# Changing a minibinder against an M15 family metallopeptidase

A tryptophan sits where a run of basic residues gives way to a leucine-rich helix in this M15 family metallopeptidase from Saccharibacillus. The starting design, a 79-residue minibinder, laid two helices along that greasy stretch. Structures were modelled rather than measured, and computation alone decided whether each change helped, hurt or left binding as it was.

Target: MPPANPPTPPPKPPSPVRPRPAKRRRKSGWRGWLTLALLLCLLAAGWKALSYFGYVPEVPGVERSESGGRIIALHPEIREKSERLIRLAADRGIDVVITSDFRGIDEQDELFRQGRDKPGNIVTNARGGQSYHNFGLAIDFALRDGSGRIVWDMELDRSGNGRSDWMEVVELAKEMGFEWGGDWSNFRDYPHLQLTFGYTLRQLQNGRYPPGSAVESPEPAPNAGSSN

Starting binder: SMAAFLEALMELYELAMAQYQERRREFAEEGDDDEEEEAELELMLRLLQIAKAMLQRLIQVYAAYLRRHGEPVPEFMQQ

Predicted structure:
Amino acid sequence: MPPANPPTPPPKPPSPVRPRPAKRRRKSGWRGWLTLALLLCLLAAGWKALSYFGYVPEVPGVERSESGGRIIALHPEIREKSERLIRLAADRGIDVVITSDFRGIDEQDELFRQGRDKPGNIVTNARGGQSYHNFGLAIDFALRDGSGRIVWDMELDRSGNGRSDWMEVVELAKEMGFEWGGDWSNFRDYPHLQLTFGYTLRQLQNGRYPPGSAVESPEPAPNAGSSN
Amino acid sequence: SMAAFLEALMELYELAMAQYQERRREFAEEGDDDEEEEAELELMLRLLQIAKAMLQRLIQVYAAYLRRHGEPVPEFMQQ
Repeated sequence: MPPANPPTPPPKPPSPVRPRPAKRRRKSGWRGWLTLALLLCLLAAGWKALSYFGYVPEVPGVERSESGGRIIALHPEIREKSERLIRLAADRGIDVVITSDFRGIDEQDELFRQGRDKPGNIVTNARGGQSYHNFGLAIDFALRDGSGRIVWDMELDRSGNGRSDWMEVVELAKEMGFEWGGDWSNFRDYPHLQLTFGYTLRQLQNGRYPPGSAVESPEPAPNAGSSN
Repeated sequence: SMAAFLEALMELYELAMAQYQERRREFAEEGDDDEEEEAELELMLRLLQIAKAMLQRLIQVYAAYLRRHGEPVPEFMQQ
């Protein structure tokens, strides 16, 4: 006769208590929130530091820059890409000329007055501050033909491959991240290439510039320690 | 340096993630009848995901800067 000895009773009762769930868990996990808060604060500081030294665009909605100095030259990255564009085009037998790059705000306003308040043809519809050229973020190009003349000829095919040299330059520029004015739905500008780093004209007009912009150094604030 | 700062941020992110994962394990072991704690843990995860994305972008931007200037890119910053 085999003995059957049932073991222990069934499972213990649950905890029916209404735990103070959020309060107790928050207390035991507040280290997680502190670590996360520190991480986010240091990330924001790192973001601002890289933006201040010109490495990143400003993050929309959290940008508050006081550095509204004047742009005085073409952005160095765009200058480098322009030089590379010329070399890459030359490797294809295309002779590219940069006909315009930086144009200051005052210079832009003078250009706008031509054909309006001054004699000459109208050559722009942009006032000072309404062009990426004013912020060192645009270039205009043209080509040299076989005689060495600078031409704005979108049909030229010196490379002989059945493709427009102009459009091959645009292709190379787009691979470098340039935007082309010929793609605009309004006021197309076929010589125009720009690299905005995601900045709008409104941001630029408010003194918010891409990292690495050629900004005039702000004049040091006078202080009591200044000697004769 | 910026590279040392970014490396410290990576370590801080790993710590924050480990602390989150420990809380997540404790929540699972105690059952799943606390909607407020589950919502809190989901918020923590969302913020950790944002922090990771921000850190990855900072590393990419600084690595690109180093490459542009002919400087070596530390191994922890390689993709």

Each mutant was made from the working design, the best binder up to that point, and compared with it.

## M54G

M54, on the binder's second helix, rested against target L43. Cutting it back to glycine left the ranking about the same. In a shifted pose, G54 only grazed L43 while binder V61 reached target W47, which may have offset the loss.

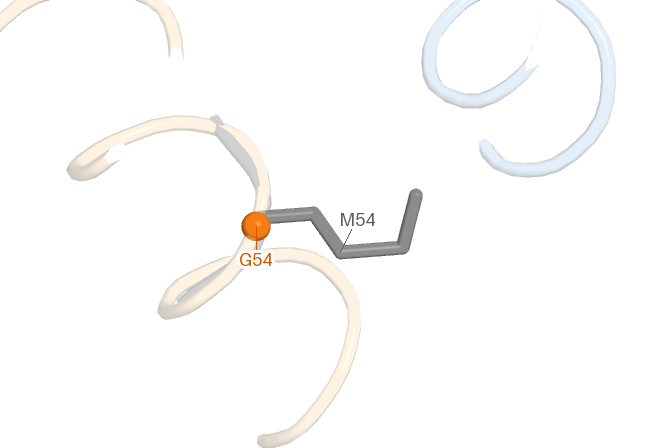
M54G, with no target residue near enough to draw; close-ups show old side chains in gray, new ones in orange and target residues in blue. These views use one predicted model apiece and draw its polar contacts as dashes; the discussion ignores those that don't recur across predictions.

## E37D

Binder E37, also on helix 2, brushed target R25. The predicted effect of shortening it was neutral. The pose moved and D37 had no lasting partner, suggesting that the original contact was worth little.

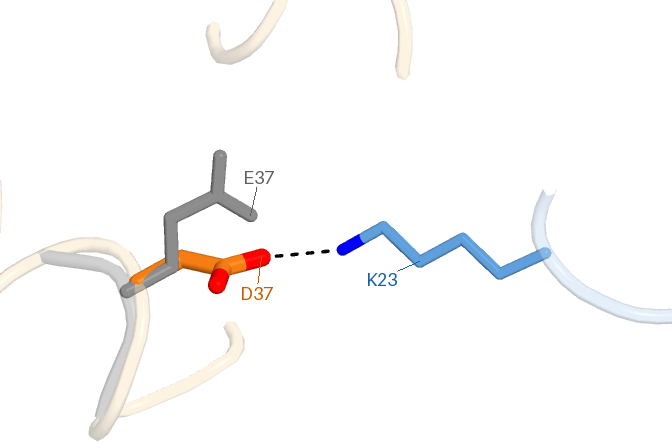
E37D beside target K23.

## F27W

On helix 1, binder F27 lay at the fringe of target R25. A tryptophan here performed similarly in silico. The larger ring found no stable contact, although binder Q19 picked up target R31.

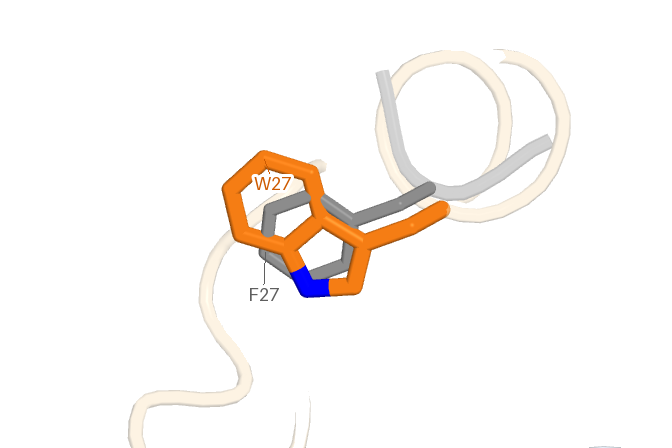
F27W, with no target residue within drawing range.

## Y13H+E37I

Binder Y13, on helix 1, leaned on target L39, while E37 skimmed target R25. This mutant ranked level with the working design. H13 still met L39 and I37 grazed target R24, so a smaller ring apparently sufficed against the leucine.

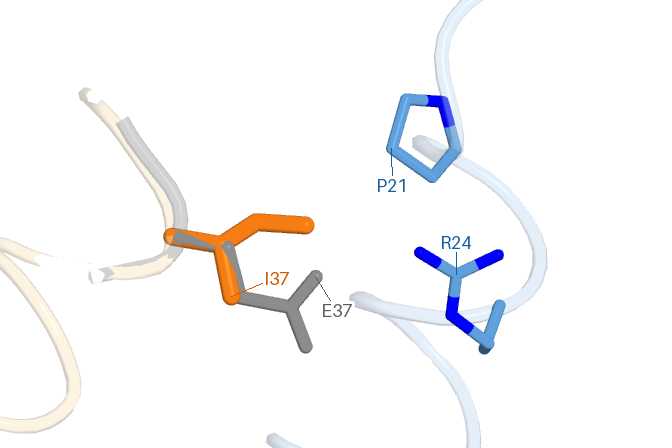
E37I near target P21 and R24.

## E30D+L48I

Binder E30, on helix 1, formed a salt bridge with target R25, and L48, on helix 2, touched target L36. Predicted binding was essentially unchanged. I48 kept its partner, but the salt bridge vanished, and the shifted binder lost contacts with target G32, T35 and Y55. The contacts do not explain why this was tolerated. The starting sequence remained the working design.

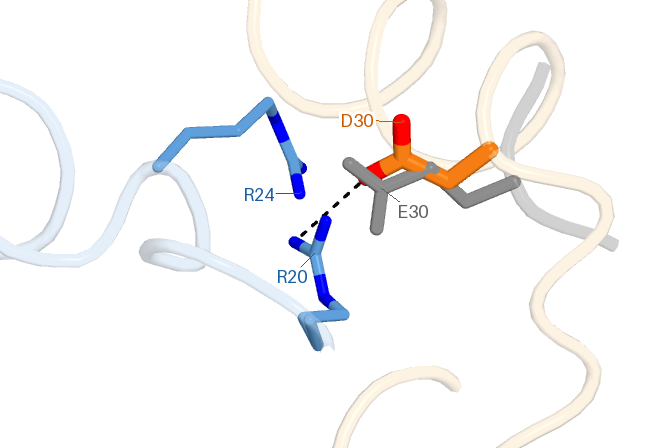
E30D with target R20 and R24.

## R24Y+L58M

Binder R24, on helix 1, had no regular partner, while L58, on helix 2, sat against target G46, W47 and L50. The mutant ranked better and became the working design.

Y24 settled onto target I150 and W152, beyond the leucine-rich helix, and M58 added target L43 to the old leucine's contacts. As the pose shifted, binder M10 and Y13 reached target F187, binder R46 paired with target E107, and binder L9 left target L43. Engaging a second hydrophobic surface probably helped, though this mutant alone cannot divide the credit between its changes.

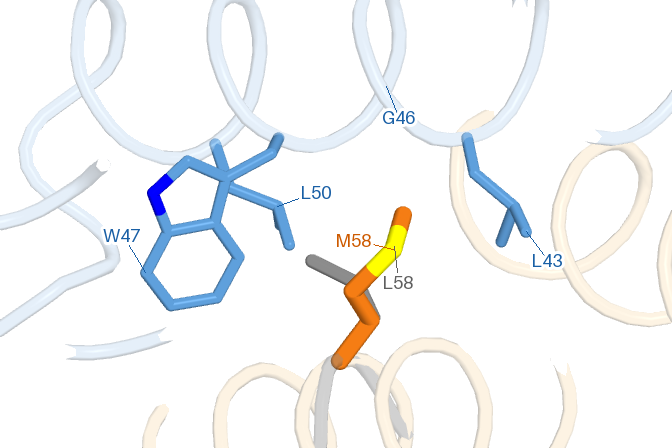
L58M among target L43, G46, W47 and L50.

## Q21F+V61I

Binder Q21, on helix 1, just reached target W152, and V61, on helix 2, nestled against target W47, Y55 and V56. Together the changes made little predicted difference. F21 lay against W152 and I61 kept the same neighbours. New contacts elsewhere may have been balanced by losses, including the salt bridge to target E107.

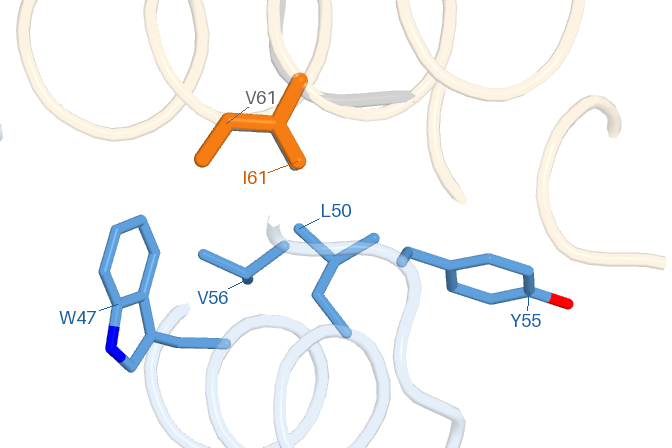
V61I with target W47, L50, Y55 and V56.

## R23K+L43M

Binder R23, on helix 1, contacted target G29, while binder L43, on helix 2, met target W33. The ranking held steady. M43 preserved the tryptophan contact and K23 drew slightly away from G29. Both changes kept the original chemical character, which may explain the tolerance.

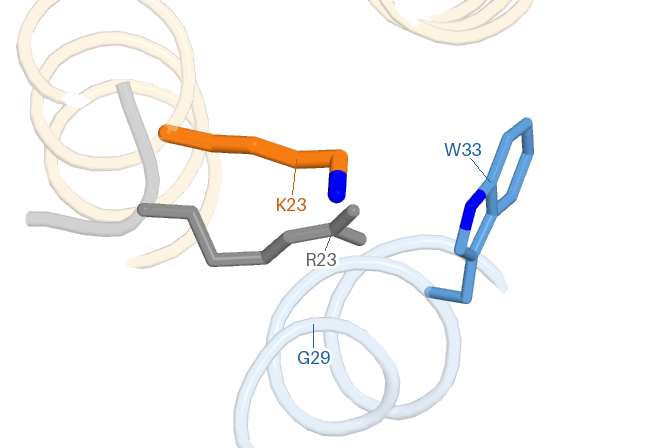
R23K next to target G29 and W33.

## R23W

The same binder arginine, lying against target G29, next became tryptophan. This was a better predicted binder, and the change was carried forward. W23 covered target S28, G29 and W33, although binder E40 stopped packing against W33 and binder K52 lost a salt bridge to target D140. Glycine leaves the backbone exposed, and a broad, flat ring probably covers that patch better than flexible arginine or lysine.

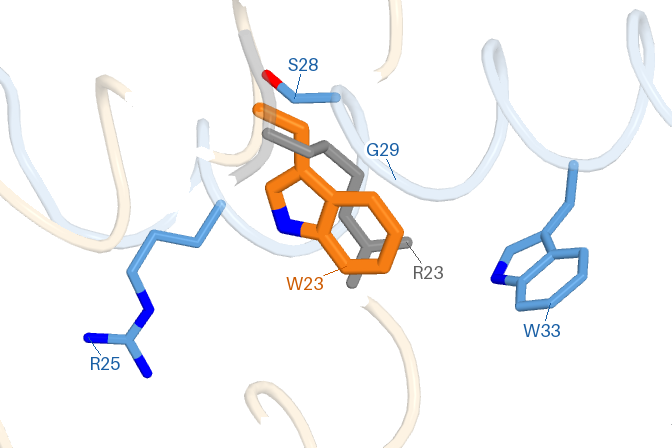
R23W with target R25, S28, G29 and W33.

## Y24R

Binder Y24 rested on target I150 and hydrogen-bonded to its backbone. With the original arginine restored, the mutant underperformed in silico. The arginine found no steady partner, and the shifted binder lost contacts from M10 and Y13 to target F187 and from M17 to target W152. This reversal isolates a contribution from the tyrosine, which probably helped hold helix 1 against the second surface. Y24 stayed.

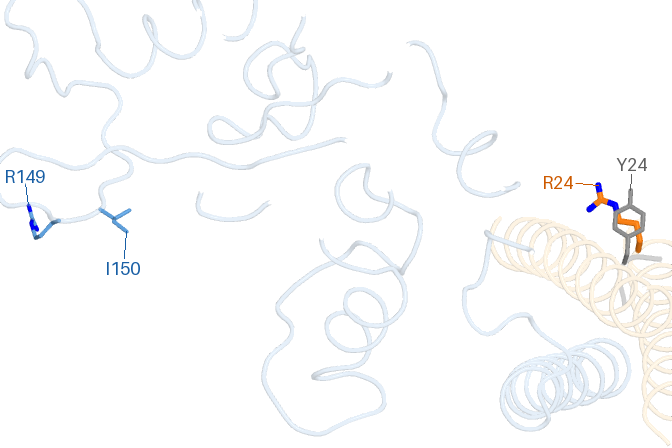
Y24R near target R149 and I150.

## Y24I+Q56I

Like Y24 at target I150, binder Q56 on helix 2 combined packing with a backbone hydrogen bond, in its case at target F187. The predicted effect of replacing both was negative, and neither change was kept. The isoleucines made no lasting target contact, and helix 1 lost contacts with target W152 and F187 as the pose moved. Hydrophobicity apparently could not replace reach and hydrogen bonding, although the cost of each change is unknown.

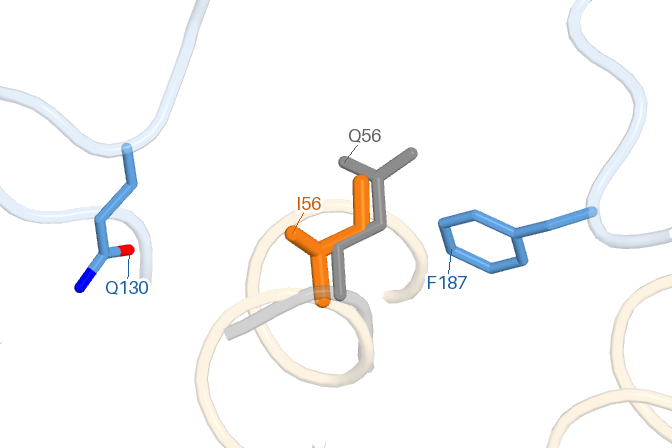
Q56I beside target Q130 and F187.

## L45G

Binder L45, on helix 2, pressed against target W152. Removing its side chain gave a far better predicted binder, which became the working design.

G45 itself scarcely met W152, but the binder repositioned so that its Y20 and Q21 both hydrogen-bonded to that residue's backbone. Binder Y24 left target I150 for D145, V151 and D153, and binder M2 gained target Y55. Glycine usually destabilizes a helix, so a plausible reading is that the leucine had been obstructing a better fit.

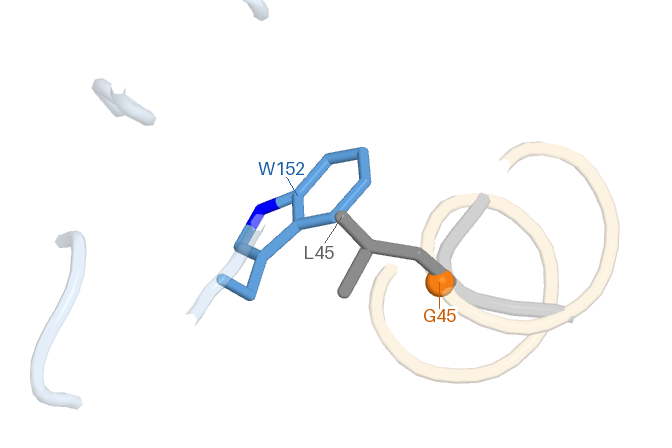
L45G next to target W152.

## E26D

Binder E26, on helix 1, hydrogen-bonded to target S28. Aspartate ranked about equally and was not adopted. It formed a salt bridge with target R24 instead, apparently an even trade along this basic stretch.

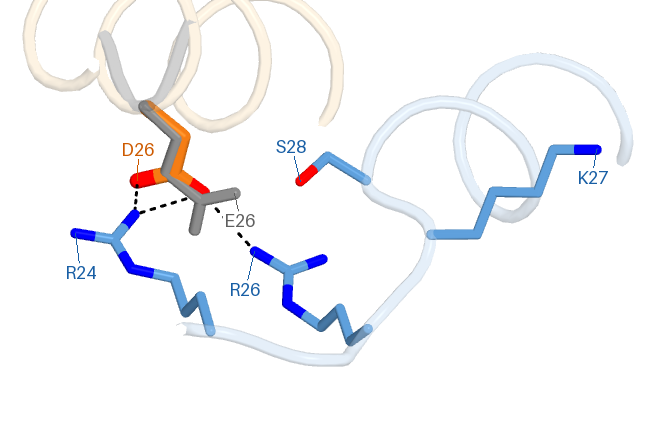
E26D with target R24, R26, K27 and S28.

## E26P

Proline was then tried in place of the same glutamate, the partner of target S28. This mutant ranked far worse and was dropped. P26 made no stable contact, and binder Q78 lost its backbone hydrogen bond to target N186. Since aspartate gave up the S28 bond without penalty, the likelier cause is that proline, lacking a backbone amide hydrogen, disturbed helix 1.

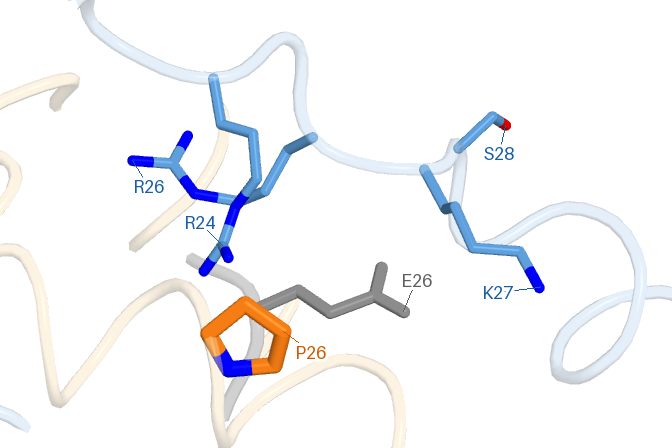
E26P with target R24, R26, K27 and S28.

## E30Q

By now, binder E30 had no consistent target contact. Removing its charge had a neutral predicted effect. Q30 only brushed target R25, and binder R57 slipped off target W47. As with the earlier aspartate, position 30 seemed to contribute little.

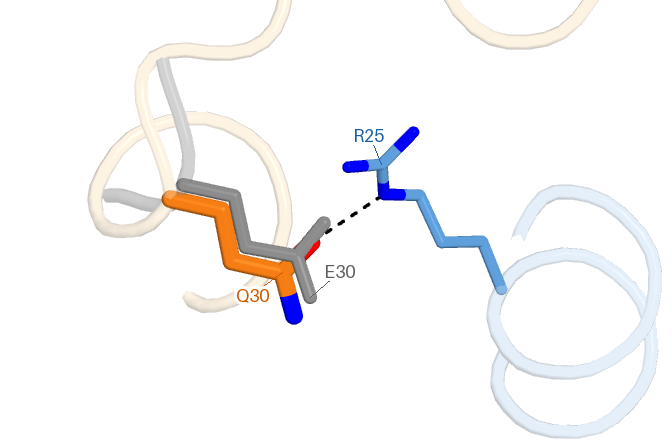
E30Q near target R25.

## Y62K

Binder Y62, late in helix 2, lay across target L50 and Y55. The lysine mutant matched the working design in silico. K62 kept only a faint touch on L50, and binder M2 lost target Y55, suggesting some slack at this end of the interface.

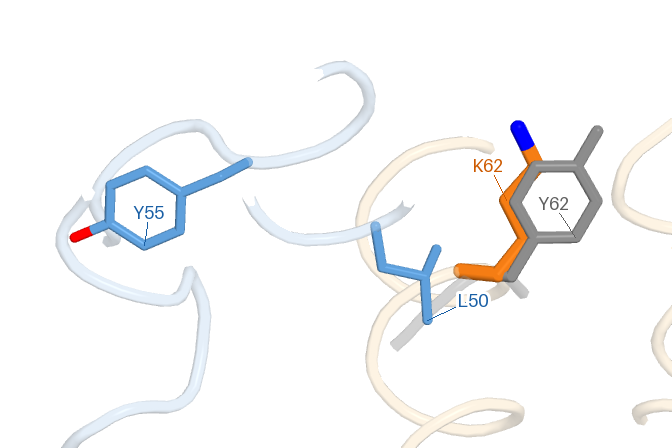
Y62K beside target L50 and Y55.

## E37D+R57K

On helix 2, binder E37 now formed a salt bridge with target R26, and R57 leaned on target W47. The pair ranked neither better nor worse and was not retained. D37 switched to target R25, while K57 moved to target F112, T124 and G129, hydrogen-bonding to the T124 backbone. Both residues kept their charge and seem to have found equivalent partners.

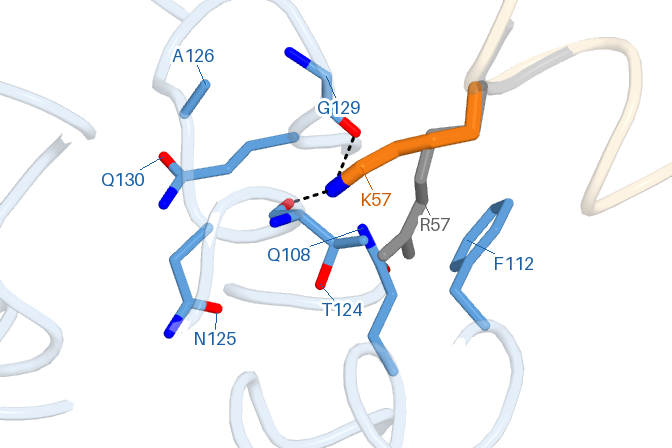
R57K among target residues including F112, T124, G129 and Q130.

## The final design

The best design carried R23W+R24Y+L45G+L58M. It ranked far better than the start, and its interface was predicted with confidence.

Final binder: SMAAFLEALMELYELAMAQYQEWYREFAEEGDDDEEEEAELELMGRLLQIAKAMLQRMIQVYAAYLRRHGEPVPEFMQQ

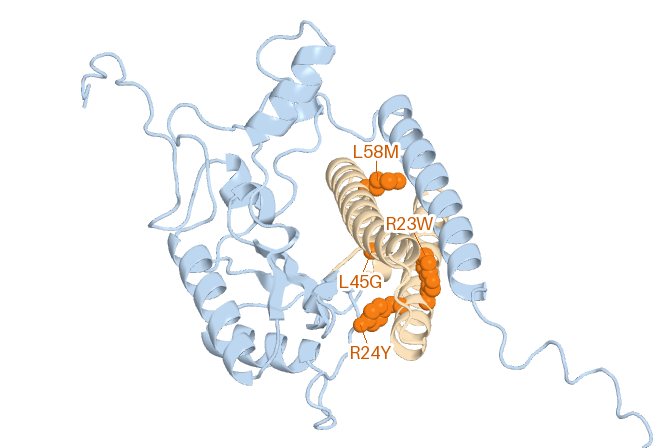
The final complex, with the target in pale blue, the binder in pale orange and the side chains changed from the start as orange spheres.

## What this target wants

The predictions favor a binder that covers two surfaces. Along the target's helix, from W33 to L50, the interface rests on hydrophobic binder residues such as F5, L9, L12, M44, L47, L55 and M58, with a broad aromatic at binder position 23 over target G29 and W33.

On the second surface, they favor packing combined with hydrogen bonding. Binder Y24 meets the target around D145 and V151, binder Y20 and Q21 bond to the backbone of target W152, and a tiny residue at binder position 45 appears to make room. Binder M10, Y13, Q56 and I59 gather around target F187, while binder K52 pairs with target D140 and D189.

Binder positions 30, 37, 54 and 62 tolerated the changes tried. The predictions argue against proline at 26, a bulky leucine at 45, arginine at 24, and isoleucines at 24 and 56 together.